Substitutions in a nanobody designed against FixH

The starting design was a nanobody (VHH) of 122 residues, modelled against the FixH protein of Siphonobacter aquaeclarae, or possibly one domain of it. All structures and binding effects described here were predicted by computation, and none was measured in a laboratory.

Target sequence: MSRRYLKRVMNYLPHQHTLTIALPTALKKGELVCHHLTQKYQDFKVSLARVPNSLVRLTTEHMASGRWLVQVFWTDGDREYFLEEELMIRG

Starting binder sequence: QVQLVESGGGSAQPGGSLRLSCAVSGSISNAAAIGWFRQAPGKQRELVARISTLKGSTNYADSVKGRFTISRDNGWNTVYLQSNSLKPEDSAVYYCNVQSLVATADEDYDYWGQGTQVTVSS

Numbering is sequential along each chain, not by an antibody scheme. The binder's CDR3 lay along a target strand, with backbone hydrogen bonds from Leu101 to target Thr59 and from Ala103 to target Arg57. Binder Leu101 and Val102 covered a hydrophobic patch formed by target Phe44, Val46, Val56 and Leu58. Nearby, binder Arg50 in CDR2 made a salt bridge with target Glu61, and binder Ala32 in CDR1 rested against target His62.

A script chose the substitutions, all in the binder, and each mutant was built from and compared with the best design so far.

1. The first mutant combined p.Leu54Trp and p.Lys55Thr in CDR2. Leu54 had rested on target Phe44, while Lys55 grazed target His62, Met63 and Ala64. This variant was predicted to be a far weaker binder than the starting design. It could not be placed reliably on the target. Tryptophan may have been too bulky beside Phe44, but the two effects could not be separated.

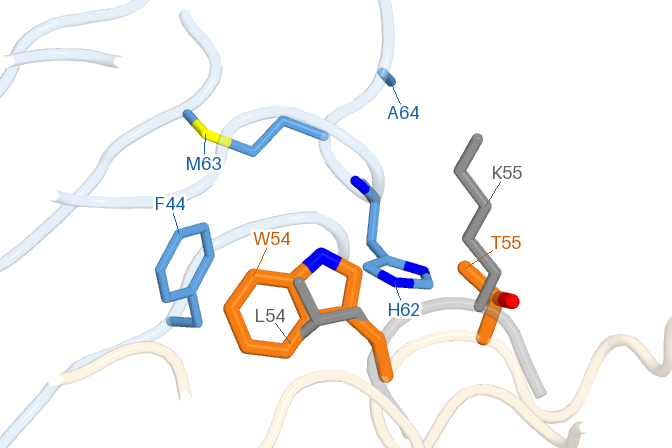
The p.Leu54Trp and p.Lys55Thr mutant laid onto the earlier pose near target Phe44, His62, Met63 and Ala64, with old side chains gray, new ones orange and target residues blue. In every panel, a dashed line is a polar contact in that particular model; the text follows the consensus of the predictions, so the two can differ.

2. Next came p.Asn30Tyr, p.Ser52Tyr and p.Leu101Thr. Asn30 had touched target Val46 and hydrogen-bonded to the Ser47 backbone, Ser52 had brushed target His62, and Leu101 had covered target Phe44 and Val46. With these introduced, predicted affinity fell sharply. No trustworthy pose emerged. Threonine would offer the patch less hydrophobic surface, and either tyrosine might have crowded the interface.

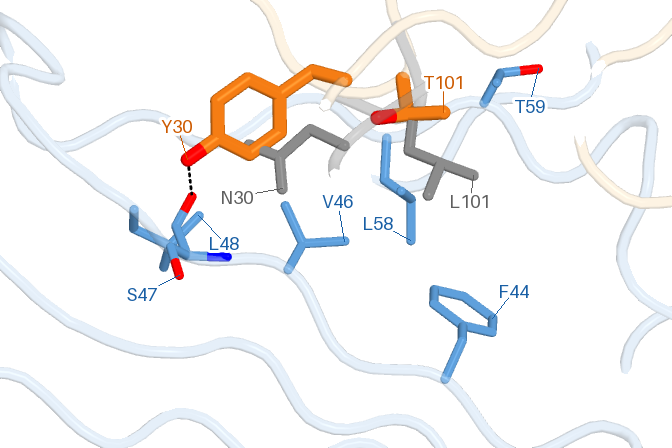
Substitutions p.Leu101Thr and p.Asn30Tyr beside target Phe44, Val46, Ser47 and Leu58.

3. This mutant carried p.Asn30Leu, p.Gln99His and p.Glu107Tyr. All replaced hydrogen-bonding residues: Asn30 had bonded to target Ser47, Gln99 to target Glu61 and His62, and Glu107, through its backbone, to target Arg57. The modelled binder gripped the target worse. Each new residue made only glancing contact, so the lost hydrogen bonds plausibly shared the blame.

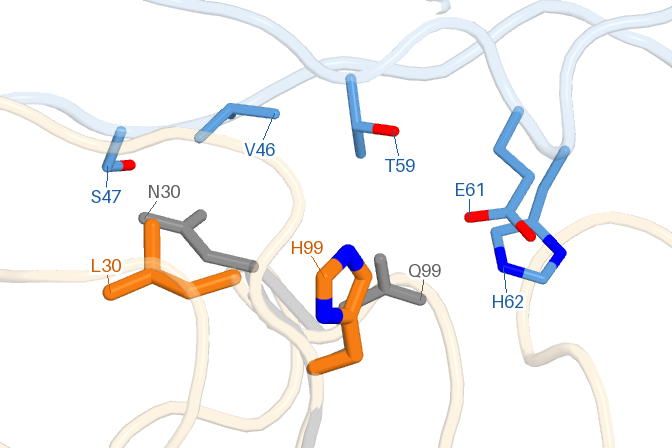
Substitutions p.Gln99His and p.Asn30Leu near target Val46, Ser47, Glu61 and His62.

4. The substitution p.Ala103Ser changed a residue whose backbone paired with that of target Arg57. The variant was essentially no different from the starting design in predicted binding, and was not kept. Serine preserved the pairing, probably because a main-chain bond can tolerate either small side chain.

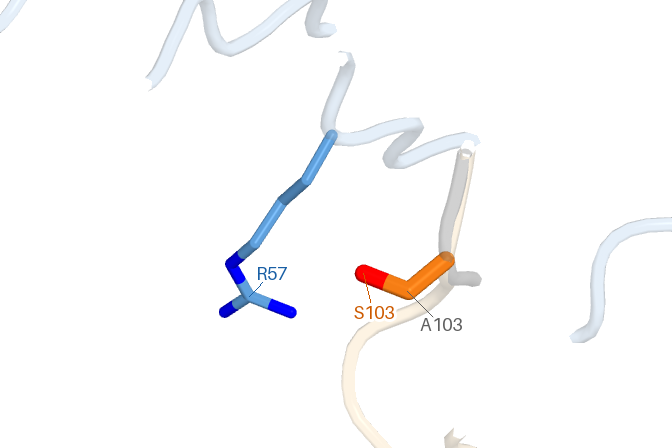
Substitution p.Ala103Ser beside target Arg57.

5. In CDR2, p.Ser52Ala removed a hydroxyl from a residue that lightly touched target His62. Computed affinity fell. Alanine still brushed His62, while binder Tyr109 lost its hydrogen bond to the target Arg57 backbone. The hydroxyl may have been useful near the histidine, though the contacts did not clearly explain the decline.

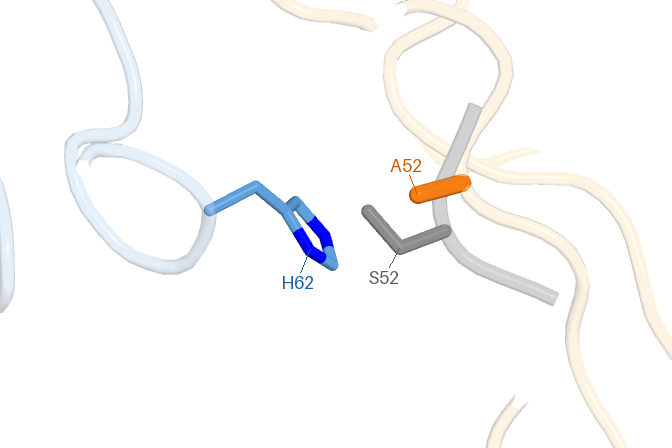
Substitution p.Ser52Ala beside target His62.

6. Three CDR3 substitutions came together: p.Leu101Trp, p.Ala103Ser and p.Asp106Glu. Leu101 had lain against target Phe44 and Val46, Ala103 had paired with target Arg57, and Asp106 had no lasting contact. The binder was predicted to grip better, and all three were carried forward. Trp101 kept the old contacts and also reached target Leu58, His62 and Met63, while Glu106 met target Pro52 and hydrogen-bonded to Asn53. Since Ser103 alone had been neutral, the broad indole ring or the longer acid seemed the likelier contributors.

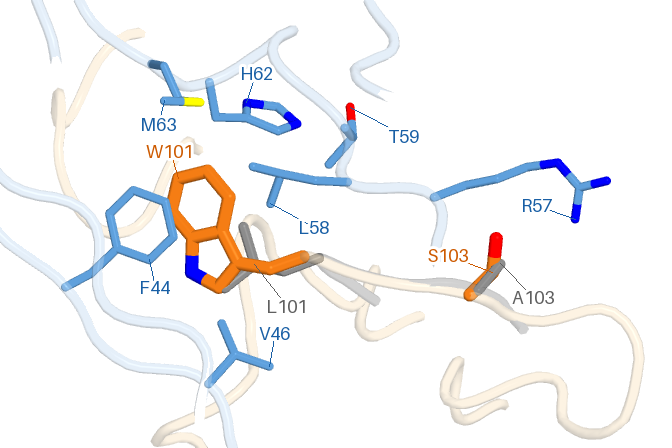
Substitutions p.Leu101Trp and p.Ala103Ser among target Phe44, Val46, Arg57, Leu58, His62 and Met63.

7. The substitution p.Tyr109Lys replaced a tyrosine that now hydrogen-bonded to the backbone of target Ala49. Predicted binding was about the same as for the best design so far, which stayed unchanged. Lysine found no steady partner, suggesting that the tyrosine's bond had been dispensable.

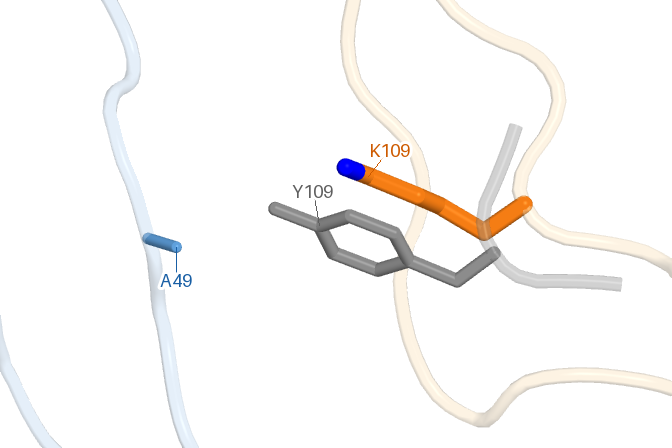
Substitution p.Tyr109Lys near target Ala49.

8. This mutant paired p.Trp101Arg with p.Ser103Glu. Trp101 had spanned the target's hydrophobic patch, and Ser103 had paired with target Arg57. Computed affinity dropped steeply. No dependable pose was found. Burying arginine's charge against hydrophobic side chains would be costly, although the glutamate may also have contributed.

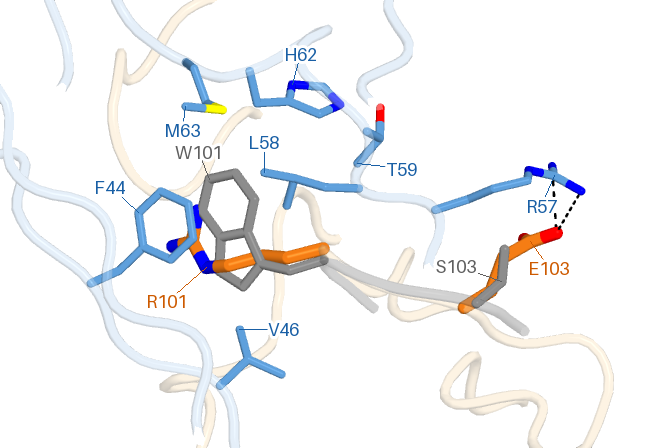
Substitutions p.Trp101Arg and p.Ser103Glu near target Phe44, Val46, Arg57 and Leu58.

9. The substitution p.Lys55Arg preserved the charge of a residue lying against target His62. The modelled binder gripped about as well as before, and the change was not retained. Arginine lay against target Gln42 instead, so a long, flexible side chain here could apparently trade one partner for another.

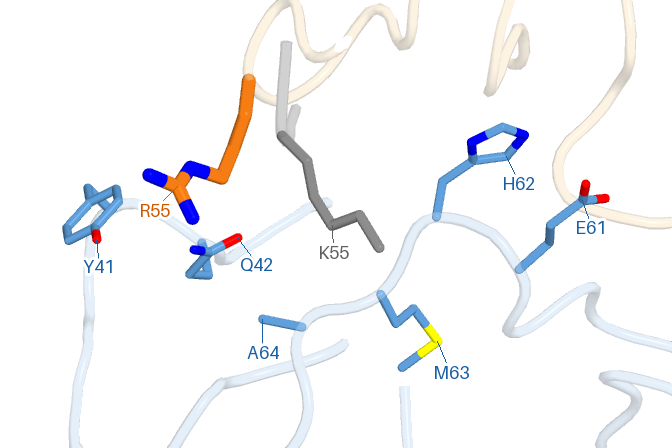
Substitution p.Lys55Arg near target Gln42 and His62.

10. Here p.Lys55Gly, p.Gln99Leu and p.Trp101Phe were combined. All three old residues had touched target His62, Gln99 by a hydrogen bond, and Trp101 also covered the hydrophobic patch. The variant was a much weaker binder in the prediction. Its placement was too uncertain to read contacts from, but withdrawing so much support around His62 was a plausible cause.

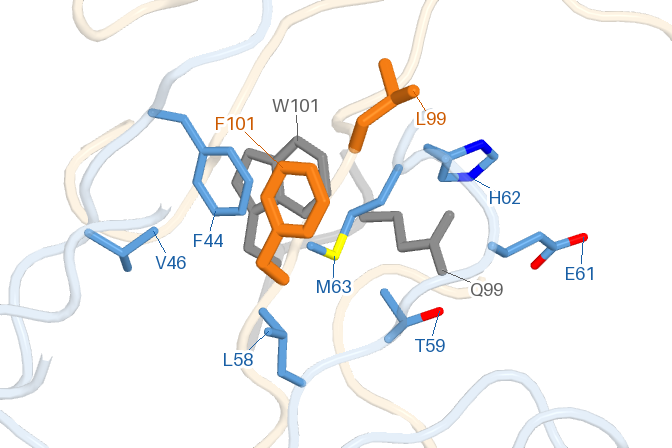
Substitutions p.Trp101Phe and p.Gln99Leu near target Phe44, Val46, Glu61 and His62.

11. On its own, p.Trp101Leu restored the original residue where tryptophan had stretched from target Phe44 to Met63. Predicted affinity fell a long way. Leucine still touched target Phe44, Val46 and Leu58 and kept the backbone bond to Thr59, but missed His62 and Met63. This isolated Trp101 as important to the gain in mutant 6, probably through its longer reach.

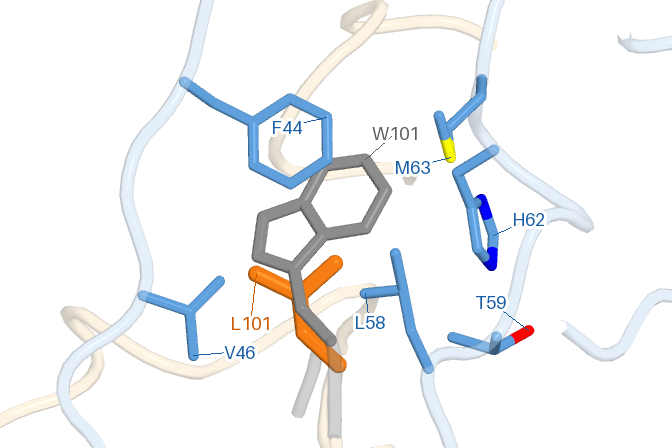
Substitution p.Trp101Leu among target Phe44, Val46, Leu58, His62 and Met63.

12. The neighboring substitutions p.Gln99Lys and p.Ser100Asn came next. Gln99 had hydrogen-bonded to target His62, and Ser100 had skimmed target Thr59. The binder was computed to grip better, so both joined the best design so far. Lys99 lay against Thr59, Asn100 made only faint contacts, and binder Arg50 gained contact with His62. Positive charge near target Glu61 may have helped, but neither substitution was tested alone.

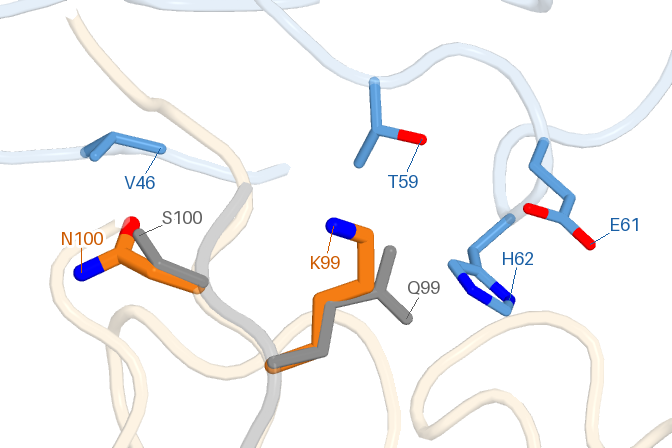
Substitutions p.Gln99Lys and p.Ser100Asn near target Val46, Thr59, Glu61 and His62.

13. Two prolines entered with p.Lys55Pro and p.Asp108Pro. Lys55 had hydrogen-bonded to the backbone of target Glu61 and touched His62, Met63 and Ala64, whereas Asp108 had no regular partner. Predicted binding was much the same, and neither was adopted. Pro55 merely grazed target Tyr41, and binder Ser52 lost its bond to His62. A new salt bridge from binder Lys99 to Glu61 may have helped offset these losses.

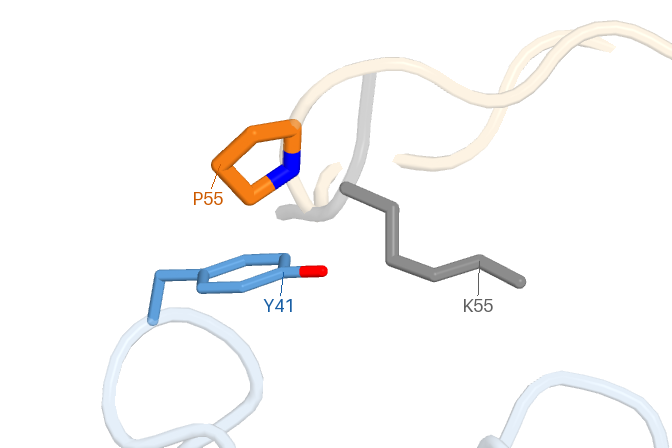
Substitution p.Lys55Pro near target Tyr41, with the old binder laid onto the new pose.

14. The single substitution p.Trp101Phe put a smaller aromatic ring where tryptophan had bridged the hydrophobic patch and target His62 and Met63. Modelled affinity fell greatly. Like leucine, phenylalanine covered target Phe44, Val46 and Leu58 but fell short of His62 and Met63, and binder Ser52 also let go of His62. Aromatic character alone therefore seemed insufficient without the indole's size.

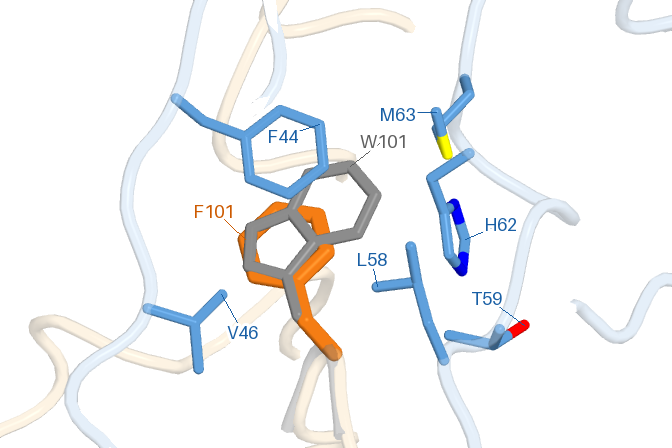
Substitution p.Trp101Phe among target Phe44, Val46, Leu58, His62 and Met63.

15. In CDR2, p.Ser57Thr added a methyl group to a residue with no sustained target contact. The binder was predicted to grip worse. Threonine made no steady contact either, but binder Ser52 and Lys55 lost their hydrogen bonds to target His62 and Glu61. The branched side chain may have disturbed the loop, although those bonds had also vanished in mutant 13 without a net penalty.

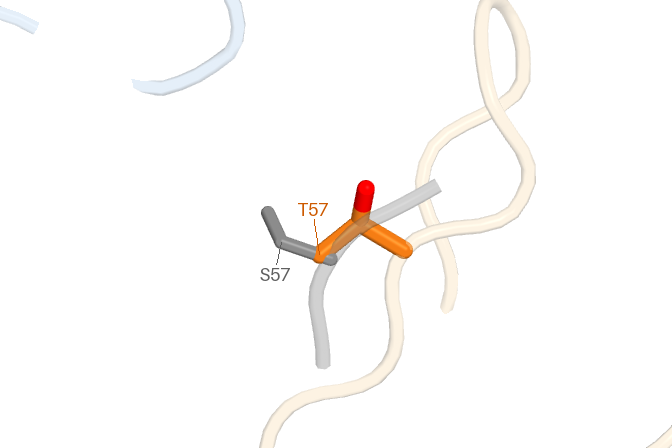
Substitution p.Ser57Thr, with no target residue near enough to draw.

16. Next, p.Asp108Pro was tried alone, at a position that did not steadily touch the target. This variant matched the best design so far in predicted binding and was set aside. Proline also stayed clear of the target. Binder Lys99 again gained a salt bridge to target Glu61 while the Ser52 and Lys55 hydrogen bonds disappeared, suggesting that these polar arrangements were roughly interchangeable.

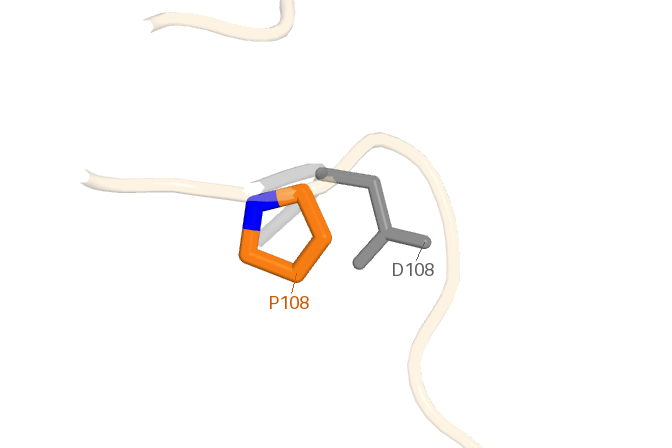
Substitution p.Asp108Pro, with no target residue within drawing range.

17. The substitution p.Thr53Ile changed another CDR2 residue lacking a stable target contact. Computed affinity rose, and the isoleucine was kept. It gained no target partner, and binder Lys55 actually lost touch with target Met63 and Ala64. The contacts did not explain the improvement; better support of the loop was only a possibility.

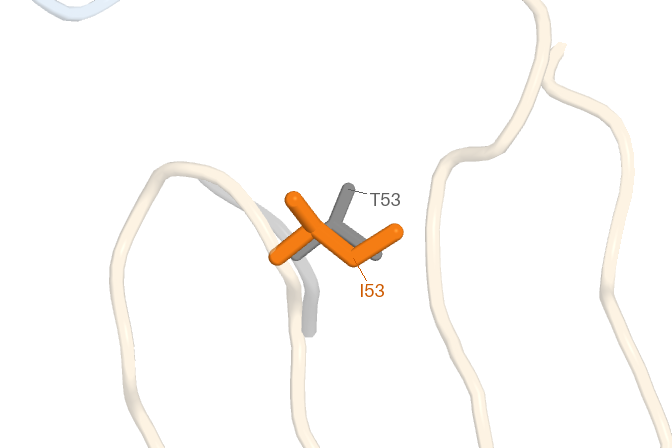
Substitution p.Thr53Ile, with no target residue close enough to show.

18. This mutant combined p.Ser52Ala, p.Lys55Pro and p.Ser103Glu. Ser52 had hydrogen-bonded to target His62, Lys55 to the target Glu61 backbone, and Ser103 to the target Arg57 backbone. The modelled grip was far worse. Glu103 kept the backbone pairing and added a salt bridge to Arg57, but Ala52 and Pro55 lost their hold on the target, and binder Leu54 left Phe44. The salt bridge apparently could not make up for a loosened CDR2, though no single substitution could be blamed.

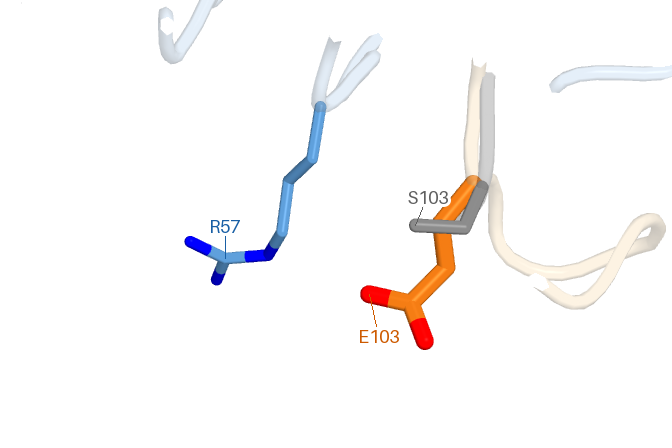
Substitution p.Ser103Glu beside target Arg57.

19. The substitutions p.Asn30Trp, p.Ala32Trp and p.Thr104Gln enlarged three residues. Asn30 had met target Val46 and Ser47, Ala32 target His62, and Thr104 target Val51, Pro52 and Arg57. The variant was predicted to be a far weaker binder. It yielded no credible pose, perhaps because the tryptophans could not fit where CDR1 already approached the target closely.

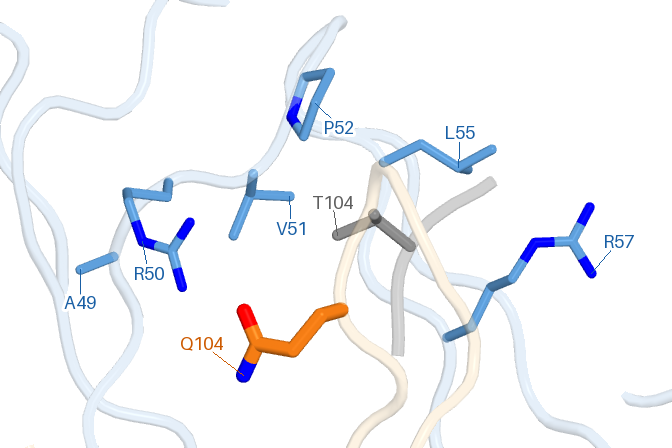
Substitution p.Thr104Gln near target Val51, Pro52 and Arg57.

The best design overall was mutant 17, which carried p.Thr53Ile, p.Gln99Lys, p.Ser100Asn, p.Leu101Trp, p.Ala103Ser and p.Asp106Glu. It was predicted to bind far better than the starting design, with a confidently modelled interface.

Final binder sequence: QVQLVESGGGSAQPGGSLRLSCAVSGSISNAAAIGWFRQAPGKQRELVARISILKGSTNYADSVKGRFTISRDNGWNTVYLQSNSLKPEDSAVYYCNVKNWVSTAEEDYDYWGQGTQVTVSS

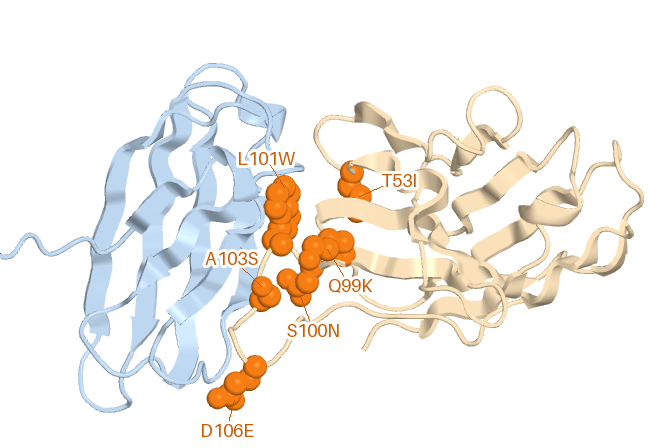
The whole final complex, with the target pale blue, the binder pale orange and side chains that differ from the start as orange spheres.

Against this target, the predictions favored a CDR3 whose backbone paired with target Arg57 and Thr59, with tryptophan at binder position 101 reaching from Phe44, Val46 and Leu58 across to His62 and Met63. Beside it, hydrophobic binder Val102 covered target Val46, Leu48, Val56 and Leu58, and binder Leu54 met Phe44. Either alanine or serine served at binder position 103, while binder Thr104 and Glu106 lay against target Pro52.

Around target Glu61 and His62, the favored binder had positively charged Arg50 and Lys99, small Ala32 and Ala33, and a hydroxyl on Ser52, with Asn30 bonding to target Ser47 nearby. Isoleucine at binder position 53 and serine at 57 were preferred for unclear reasons, while positions 55, 108 and 109 tolerated the single changes tried. The predictions argued most clearly against shrinking Trp101. Charge at that position, or large aromatics at binder positions 30, 32, 52 and 54, also looked unfavorable, though these appeared only in combination with other substitutions.